The surface this nanobody covers is a largely hydrophobic patch on the helices of a metal-binding protein from Natrialbaceae. Leucines, isoleucines and a tryptophan supply the greasy side chains, with charged residues and stretches of loop nearby.

Target: MRRDELINLHALLREIRGAMADRGDVHPEAFAAYDHQRTRPMHVHRAKRDHKRAVRLLLWGIVRSITVETEVPAPRQ

Starting nanobody: QVQLVETGGGLVQAGGSLRLSCAASGRTFSSYFMAWFRQAPGTEREFVALITSGGITLYADSVKGRFVISRDNDKNMAYLQMNSLKSEDTAIYYCGAFILTSGGGSGGRVVFYYWGQGTQVTVSS

The two are predicted to dock like this:
Amino acid sequence: MRRDELINLHALLREIRGAMADRGDVHPEAFAAYDHQRTRPMHVHRAKRDHKRAVRLLLWGIVRSITVETEVPAPRQ
Amino acid sequence: QVQLVETGGGLVQAGGSLRLSCAASGRTFSSYFMAWFRQAPGTEREFVALITSGGITLYADSVKGRFVISRDNDKNMAYLQMNSLKSEDTAIYYCGAFILTSGGGSGGRVVFYYWGQGTQVTVSS
């Protein structure tokens, strides 16, 4: 994956987290590891590996928030 | 609204392989993050694999190196290739989708979560 594509993905995942949080769908502890590290999408000069680590931490937080919200796949309709 | 249909489950011997497919309906499939979760009786649903719209993959440690998630945006499909299957892989496997879209009429952002009904995978020893 190109560096600029990785940074764009990092930014998109921040947007997804924000939208989930606005709906109350975020499990706050799920993102603690991301919040502890300091790389943000605007830090375009930080290493590709730092952005990749940040992306993985955001993905884990998102996945954990969904798992907690939907324990068994029962339609909420 | 998105509908997801899983196929490809079945009975397989330990050490064998199986490929799950997830057909997604709806516009903008290329914008979805696709994921597989699984659930065995008496356990919580467990994350298996995820692929972003941009092709970055994430795997649970228990399946890393054995399972491969992929997608075909032209066919609106996600796939889970499961190799070197073990009895502990026995579960109902669920395909899931995330989408980020503009909010209806307000211009805000909304994330939707959609799940299929699941497909049974049974690994005999």
């Amino acid at each position: 994956m190109r560096r600029d594509e990785l940074i764009n993905l990092h930014a998109l995942l921040r947007e997804i987290r924000g939208a989930m949080a606005d709906r109350g769908d975020v499990h706050p502890e799920a993102f603690a590891a991301y919040d502890h590290q300091r790389t943000r999408p605007m830090h375009v000069h930080r290493a590709k590996r730092d952005h990749k680590r940040a992306v993985r931490l955001l993905l884990w937080g998102i996945v954990r928030s969904i798992t907690v919200e939907t324990e068994v796949p029962a339609p909420r309709q | 609204q998105v509908q997801l249909v899983e196929t490809g489950g079945g009975l397989v011997q330990a050490g064998g392989s199986l490929r799950l497919s997830c057909a997604a309906s709806g516009r903008t499939f290329s914008s979805y993050f696709m994921a597989w979760f699984r659930q065995a009786p008496g356990t919580e649903r467990e994350f298996v694999a995820l692929i972003t719209s941009g092709g970055i993959t994430l795997y649970a440690d228990s399946v890393k190196g054995r399972f491969v998630i992929s997608r075909d945006n032209d066919k609106n499909m996600a796939y889970l290739q499961m190799n070197s299957l073990k009895s502990e892989d026995t579960a109902i496997y669920y395909c899931g989708a995330f989408i980020l879209t503009s909010g209806g009429g307000s211009g805000g952002r909304v994330v939707f979560y959609y799940w299929g009904q699941g497909t049974q995978v049974t690994v005999s020893s």

Every structure and binding outcome here comes from computation, with nothing measured at the bench. Residues are numbered sequentially along each chain, without an antibody numbering scheme.

At the start, the binder touches the target with all three variable loops (CDR1, CDR2 and CDR3) and with framework residues F37, R45, F47 and W115. Each design makes replacements in the incumbent, the best binder so far, and is judged against it.

## Design 1

Problem: Is it true that T28→G + S102→G + R109→S would leave binding unaffected?

Solution: No, predicted binding rises sharply. In CDR3, R109 lay against the target's E15, whereas serine only grazes E15 and A19. Binder positions 28 and 102 make no steady contact before or after, and framework F37 moves from target V63 to T67. These contacts don't explain the gain, and no single replacement can be credited. All three carry forward in the new incumbent.

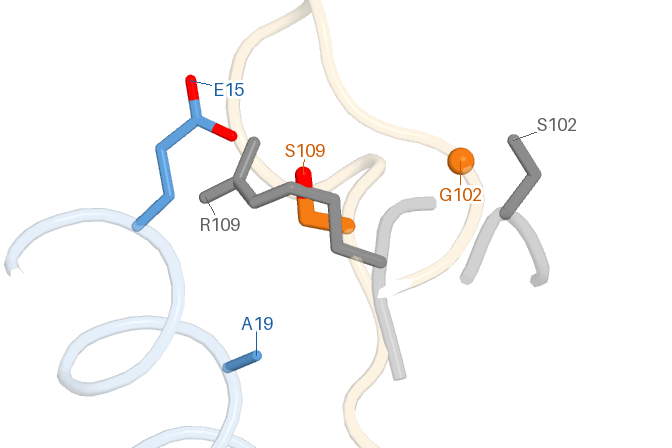
R109→S and S102→G near target E15 and A19, with old side chains gray, new ones orange and target residues blue. In every panel, a dashed line is a polar contact in that particular model; some don't hold up in repeat predictions, and the text doesn't count them.

## Design 2

Problem: Is binding lost with F33→D + G54→P + Y113→K?

Solution: Yes, predicted binding declines steeply, and no reliable pose emerges. The binder's F33 had covered target L12, L13, I16 and L59, while Y113 rested on target R23 and I66 and hydrogen-bonded to D25. G54 only brushed the target's M1. Trading two packed rings for charges is the likely problem, though proline could also strain CDR2.

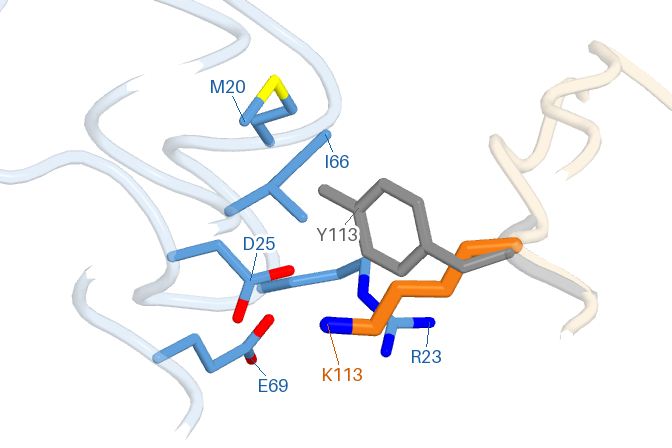
Y113→K, laid onto the incumbent's pose, with target M20, R23, D25, I66 and E69.

## Design 3

Problem: Would the binder bind better or worse after F112→Y?

Solution: Neither, it is predicted to be similar. This CDR3 phenylalanine has no steady contact, and tyrosine merely skims the target's R23, so the added hydroxyl seems to have little to do. The incumbent keeps F112.

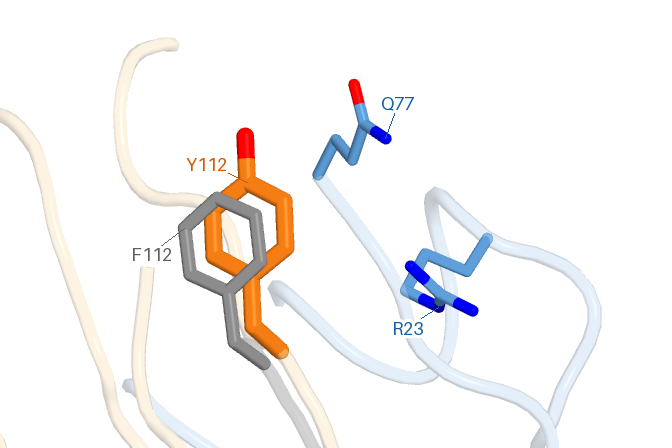
F112→Y with target R23 and Q77.

## Design 4

Problem: Does Y113→N cost us anything in binding?

Solution: Yes, some predicted binding is lost. Asparagine gives up the tyrosine's contacts with target R23, D25 and I66 and just reaches A74. The binder shifts, and its F33 leaves target L12, L13 and I16. A short amide apparently cannot stand in for a large ring tipped with a hydroxyl.

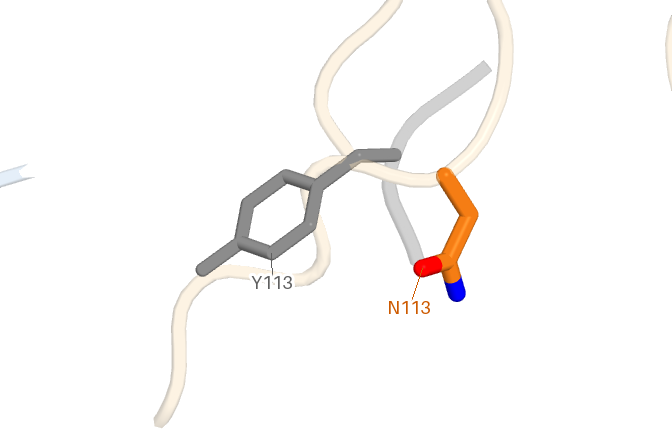
Y113→N, with the old binder laid onto the new pose and no target residue close enough to draw.

## Design 5

Problem: If we introduced F33→L + T57→D + L58→Y, should we expect the binder to improve?

Solution: No, expect a large decline. Leucine at binder position 33 retains only target L12, and position 57 trades a faint contact with target R56 for one with M1. In CDR2, L58 sat on target L59 and W60; in the shifted pose, tyrosine meets M1, L9, V55 and L59. Even a new salt bridge, from binder E44 to target R64, doesn't rescue the combination.

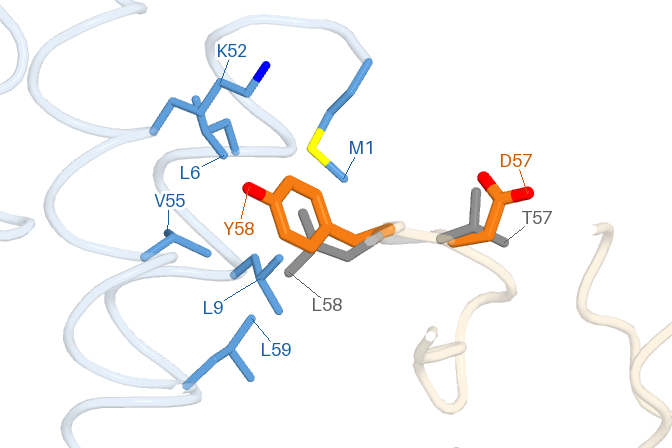
L58→Y and T57→D, with the old binder laid onto the new pose, near target M1, L9, V55 and L59.

## Design 6

Problem: For I56→L + L100→S + V111→M, in which direction does binding move, if at all?

Solution: Downward: modelled binding deteriorates badly. Binder position 56 leaves target M1 and L9 for E5, and serine loses L100's hold on target L12, E15 and I16. As the pose shifts, M111 reaches those same residues, keeping target A19 but dropping M20. Covering the vacated patch from elsewhere seems not to be enough.

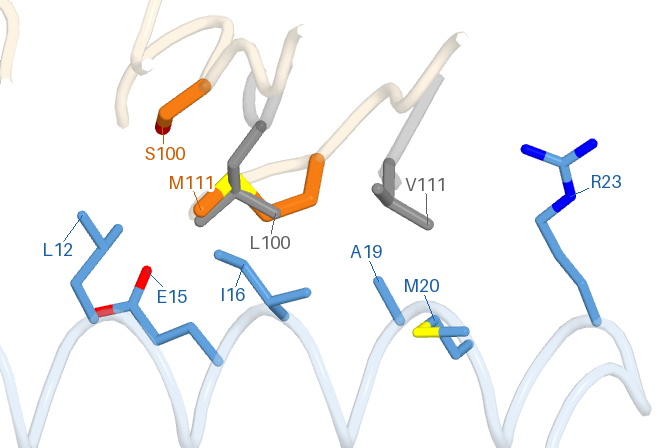
V111→M and L100→S with target L12, E15, I16, A19, M20 and R23.

## Design 7

Problem: Is it true that T52→G would leave binding unaffected?

Solution: No, predicted binding drops sharply, and the binder cannot be placed with confidence. T52, in CDR2, leans on the target's L59. Glycine removes that side chain and frees the backbone, so either lost packing or a looser loop could be responsible.

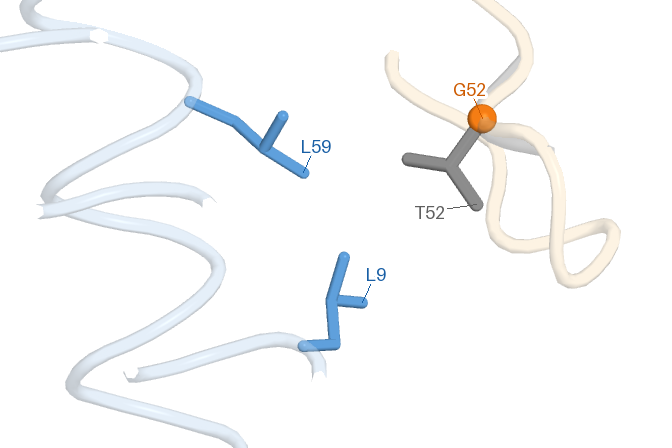
T52→G, laid onto the incumbent's pose, with target L9 and L59.

## Design 8

Problem: Is binding lost with M34→I + L58→G + V110→P?

Solution: Yes, computed binding falls a long way, leaving the pose uncertain. The binder's M34 had no steady contact, and V110 only grazed target A19. Removing L58's side chain from target L59 and W60 is the obvious suspect, but the other replacements could reshape their loops.

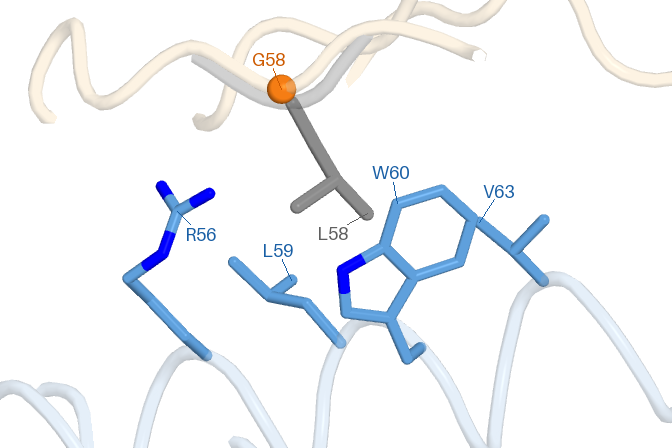
L58→G, laid onto the incumbent's pose, with target R56, L59, W60 and V63.

## Design 9

Problem: Would the binder bind better or worse after L58→W + V110→L + Y113→F?

Solution: Much worse, by prediction, with no dependable pose. Tryptophan may crowd the leucine's spot on target L59 and W60, and phenylalanine lacks the hydroxyl that could bond to target D25. Binder position 110 had little contact to lose. These effects can't be separated here.

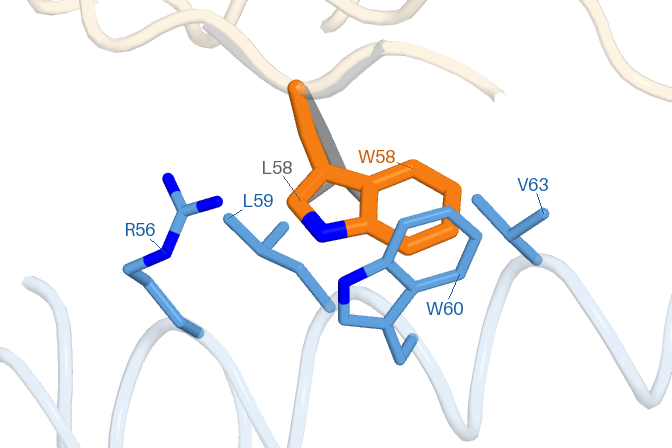
L58→W, laid onto the incumbent's pose, with target R56, L59, W60 and V63.

## Design 10

Problem: Does F33→M + L58→R + Y113→S cost us anything in binding?

Solution: Yes, the predicted loss is large, and no convincing complex forms. The binder loses one ring from the patch around target L13 and another from target R23 and I66. Arginine also brings a charge to where leucine met target L59 and W60, probably a poor match.

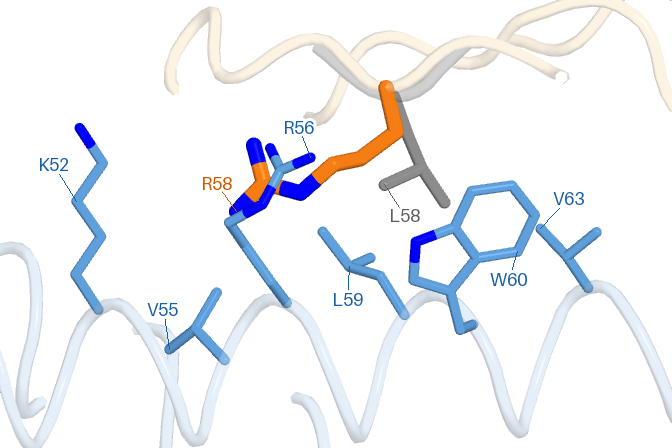
L58→R, laid onto the incumbent's pose, near target R56, L59 and W60.

## Design 11

Problem: If we introduced L58→F + S109→A + Y113→K, should we expect the binder to improve?

Solution: No, expect a steep decline and no trustworthy pose. The binder's S109 only skimmed target E15 and A19, so suspicion falls on the others. Phenylalanine may fit target L59 and W60 poorly, and lysine, though it could pair with target D25, offers I66 no flat ring.

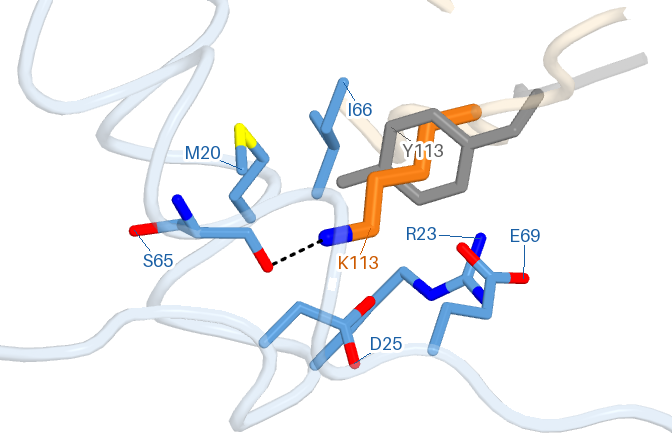
Y113→K near target M20, R23, D25 and I66.

## Design 12

Problem: For V111→D + Y113→K + Y114→S, in which direction does binding move, if at all?

Solution: Far downward in the prediction, with the pose unresolved. Besides removing Y113 from target R23, D25 and I66, this puts a carboxylate where V111 touched the target's nonpolar A19 and M20, a likely penalty. The binder's Y114 had no steady contact.

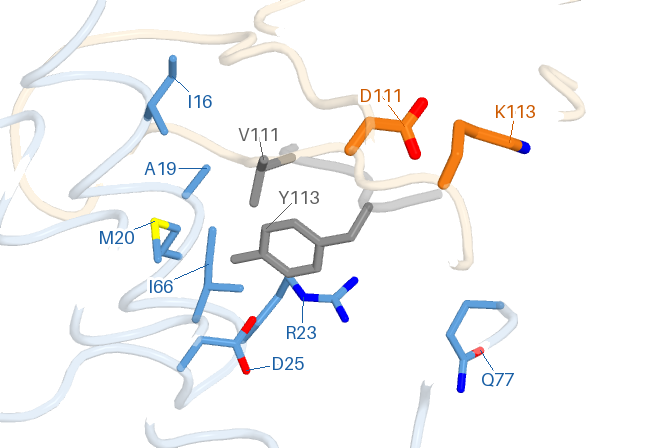
Y113→K and V111→D, laid onto the incumbent's pose, near target A19, M20, R23, D25 and I66.

## Design 13

Problem: Is it true that L58→T would leave binding unaffected?

Solution: No, modelled binding drops heavily. Threonine meets target L9 instead of L59 and W60, and the shifted binder's F33 loses target L13 and L59. A new salt bridge from binder D61 to target R56 doesn't compensate. This lone replacement suggests that leucine's shape and nonpolar reach help seat the binder.

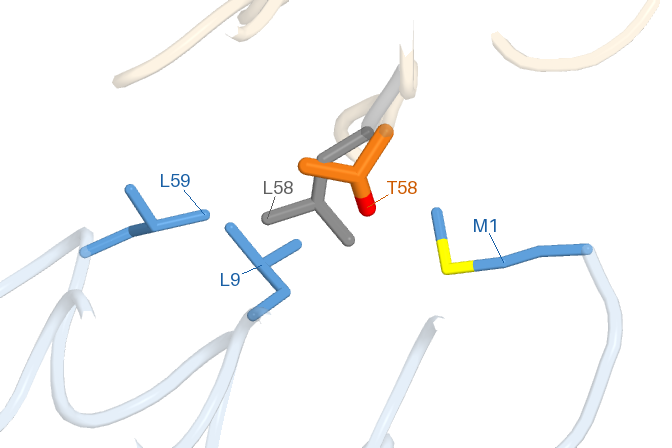
L58→T, with the old binder laid onto the new pose, near target M1, L9 and L59.

## Design 14

Problem: Is binding lost with L58→Y alone?

Solution: Yes, predicted binding declines greatly, and no clear pose remains. Tyrosine is larger than leucine and threonine smaller, yet both fare badly. The site on target L59 and W60 seems to need a particular fit that extra bulk cannot supply.

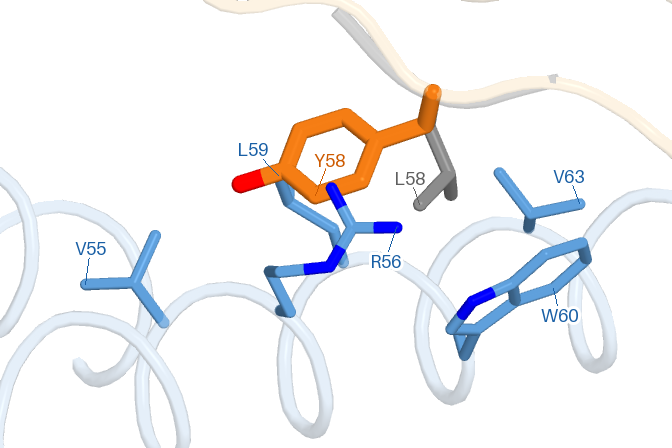
L58→Y, laid onto the incumbent's pose, with target V55, R56, L59, W60 and V63.

## Design 15

Problem: Would the binder bind better or worse after Y113→S?

Solution: Far worse, according to the prediction. Serine makes no steady contact where tyrosine engaged target R23, D25 and I66. As with asparagine, the pose moves and the binder's F33 leaves target L12, L13 and I16, suggesting that this CDR3 tyrosine helps keep CDR1 on its patch too.

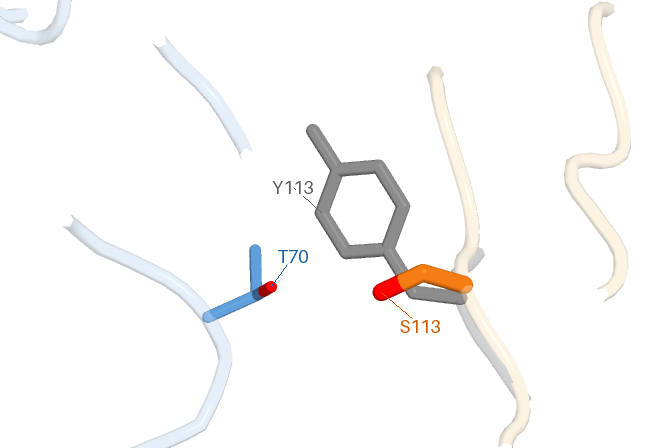
Y113→S, with the old binder laid onto the new pose, near target T70.

## Design 16

Problem: Does Y59→G + L100→Y + Y114→L cost us anything in binding?

Solution: Yes, a great deal of computed binding is lost. The binder's Y100 keeps target L12 and E15 and adds a hydrogen bond to E15, but loses I16, as does binder F33 in the altered pose. Binder position 59 brushes target R56 instead of W60, and 114 still lacks steady contact. The lost hydrophobic packing may outweigh the new bond.

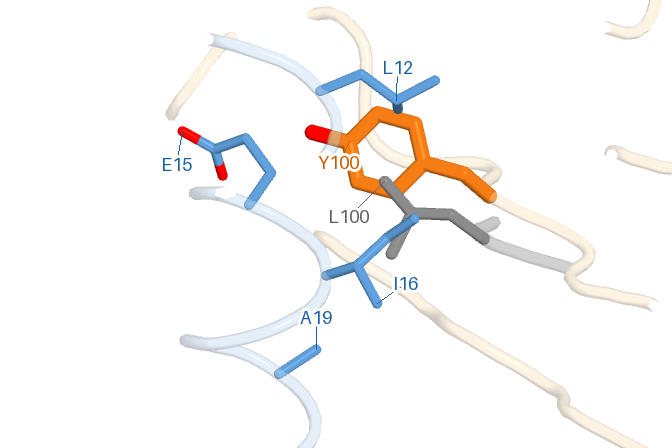
L100→Y with target L12, E15, I16 and A19.

## Design 17

Problem: If we introduced L100→E + V110→R + Y114→V, should we expect the binder to improve?

Solution: No, expect a major decline. Where L100 covered target L12, E15 and I16, glutamate puts a negative charge beside E15. Binder position 110 goes from grazing target A19 to a salt bridge with E15, 114 stays unengaged, and the pose moves. Repulsion and lost packing plausibly exceed what the bridge returns.

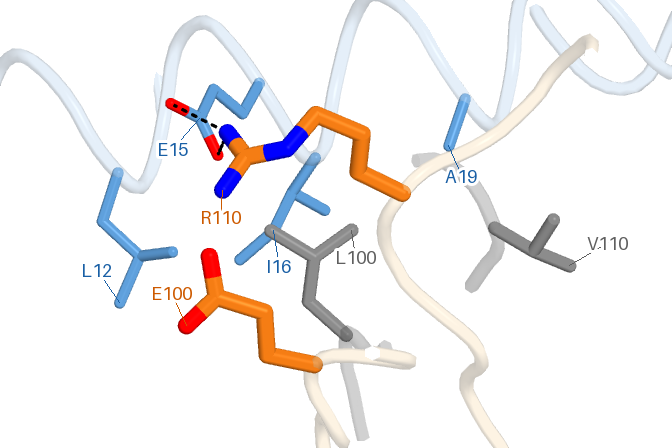
L100→E and V110→R with target L12, E15, I16 and A19.

## Design 18

Problem: For I56→W, in which direction does binding move, if at all?

Solution: Downward: predicted binding deteriorates sharply. The CDR2 isoleucine nestled against target M1 and L9, whereas tryptophan lies on E5 and hydrogen-bonds to it. The binder shifts, and its F33 loses target L13 and L59. The indole is probably too large for the original seat.

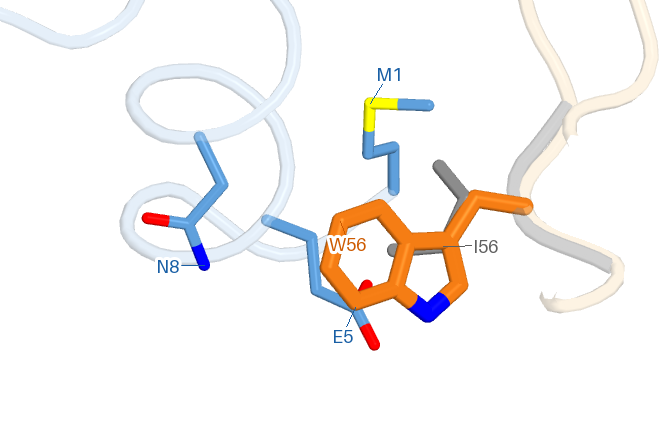
I56→W, with the old binder laid onto the new pose, near target M1, E5 and N8.

## Design 19

Problem: Is it true that F98→L would leave binding unaffected?

Solution: No, predicted binding rises, and this becomes the incumbent. In CDR3, F98 touched target I66, while leucine contacts I16. The binder's S109 gains packing and a hydrogen bond with target E15, Y113 settles against target D25, and binder E44 no longer sits near the like-charged target E71. The smaller side chain may let the loop fit more snugly.

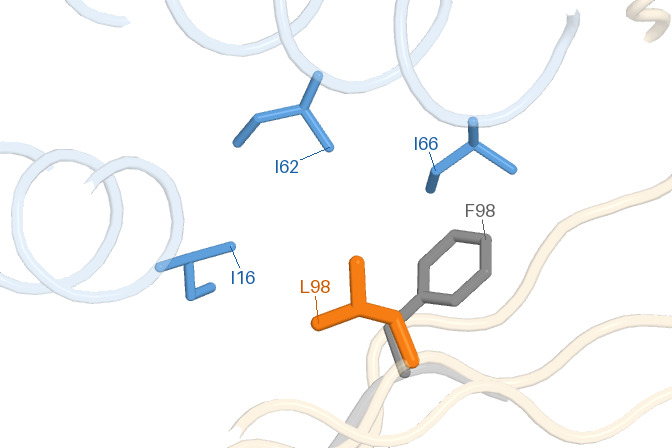
F98→L with target I16, I62 and I66.

## What this target wants

The best binder is design 19, carrying T28→G + F98→L + S102→G + R109→S. It is predicted to bind far better than the start, with a confidently modelled interface.

Final nanobody: QVQLVETGGGLVQAGGSLRLSCAASGRGFSSYFMAWFRQAPGTEREFVALITSGGITLYADSVKGRFVISRDNDKNMAYLQMNSLKSEDTAIYYCGALILTGGGGSGGSVVFYYWGQGTQVTVSS

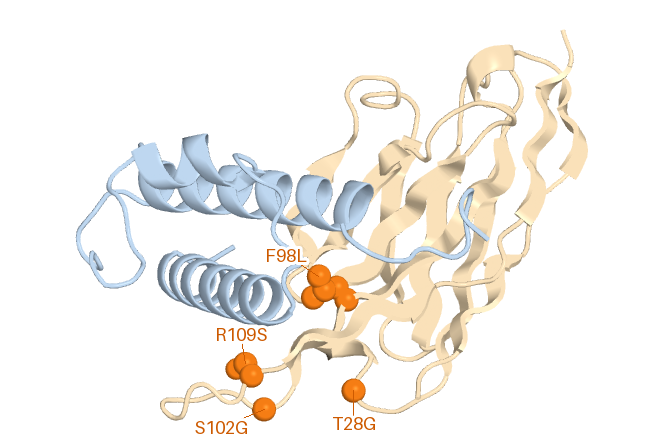
The final complex, with the target pale blue, the binder pale orange and side chains that differ from the start as orange spheres.

The predictions favor closely fitted hydrophobic side chains, supported by a few hydrogen bonds. Single replacements give the clearest evidence. In the binder's CDR2, they favor threonine at 52 on target L59, isoleucine at 56 on target M1 and L9, and leucine at 58 on target L59 and W60. In CDR3, they favor leucine over phenylalanine at 98, and tyrosine at 113, which combines packing on target R23 and I66 with a hydrogen bond to D25.

The binder's aromatic F33 and aliphatic L100 and V111 cover the target helix from L12 to M20, where the small, polar S109 bonds to target E15. These look worth keeping, though they change only in combinations. Framework F37, R45, F47 and W115 also contribute contacts but go untested.

The predictions disfavor glycine at binder position 52, a bulky ring at 56 or 58, and short polar side chains at 58 or 113. Less directly, they warn against charges on the hydrophobic patch, and against trusting a new salt bridge or hydrogen bond that comes at the expense of existing packing.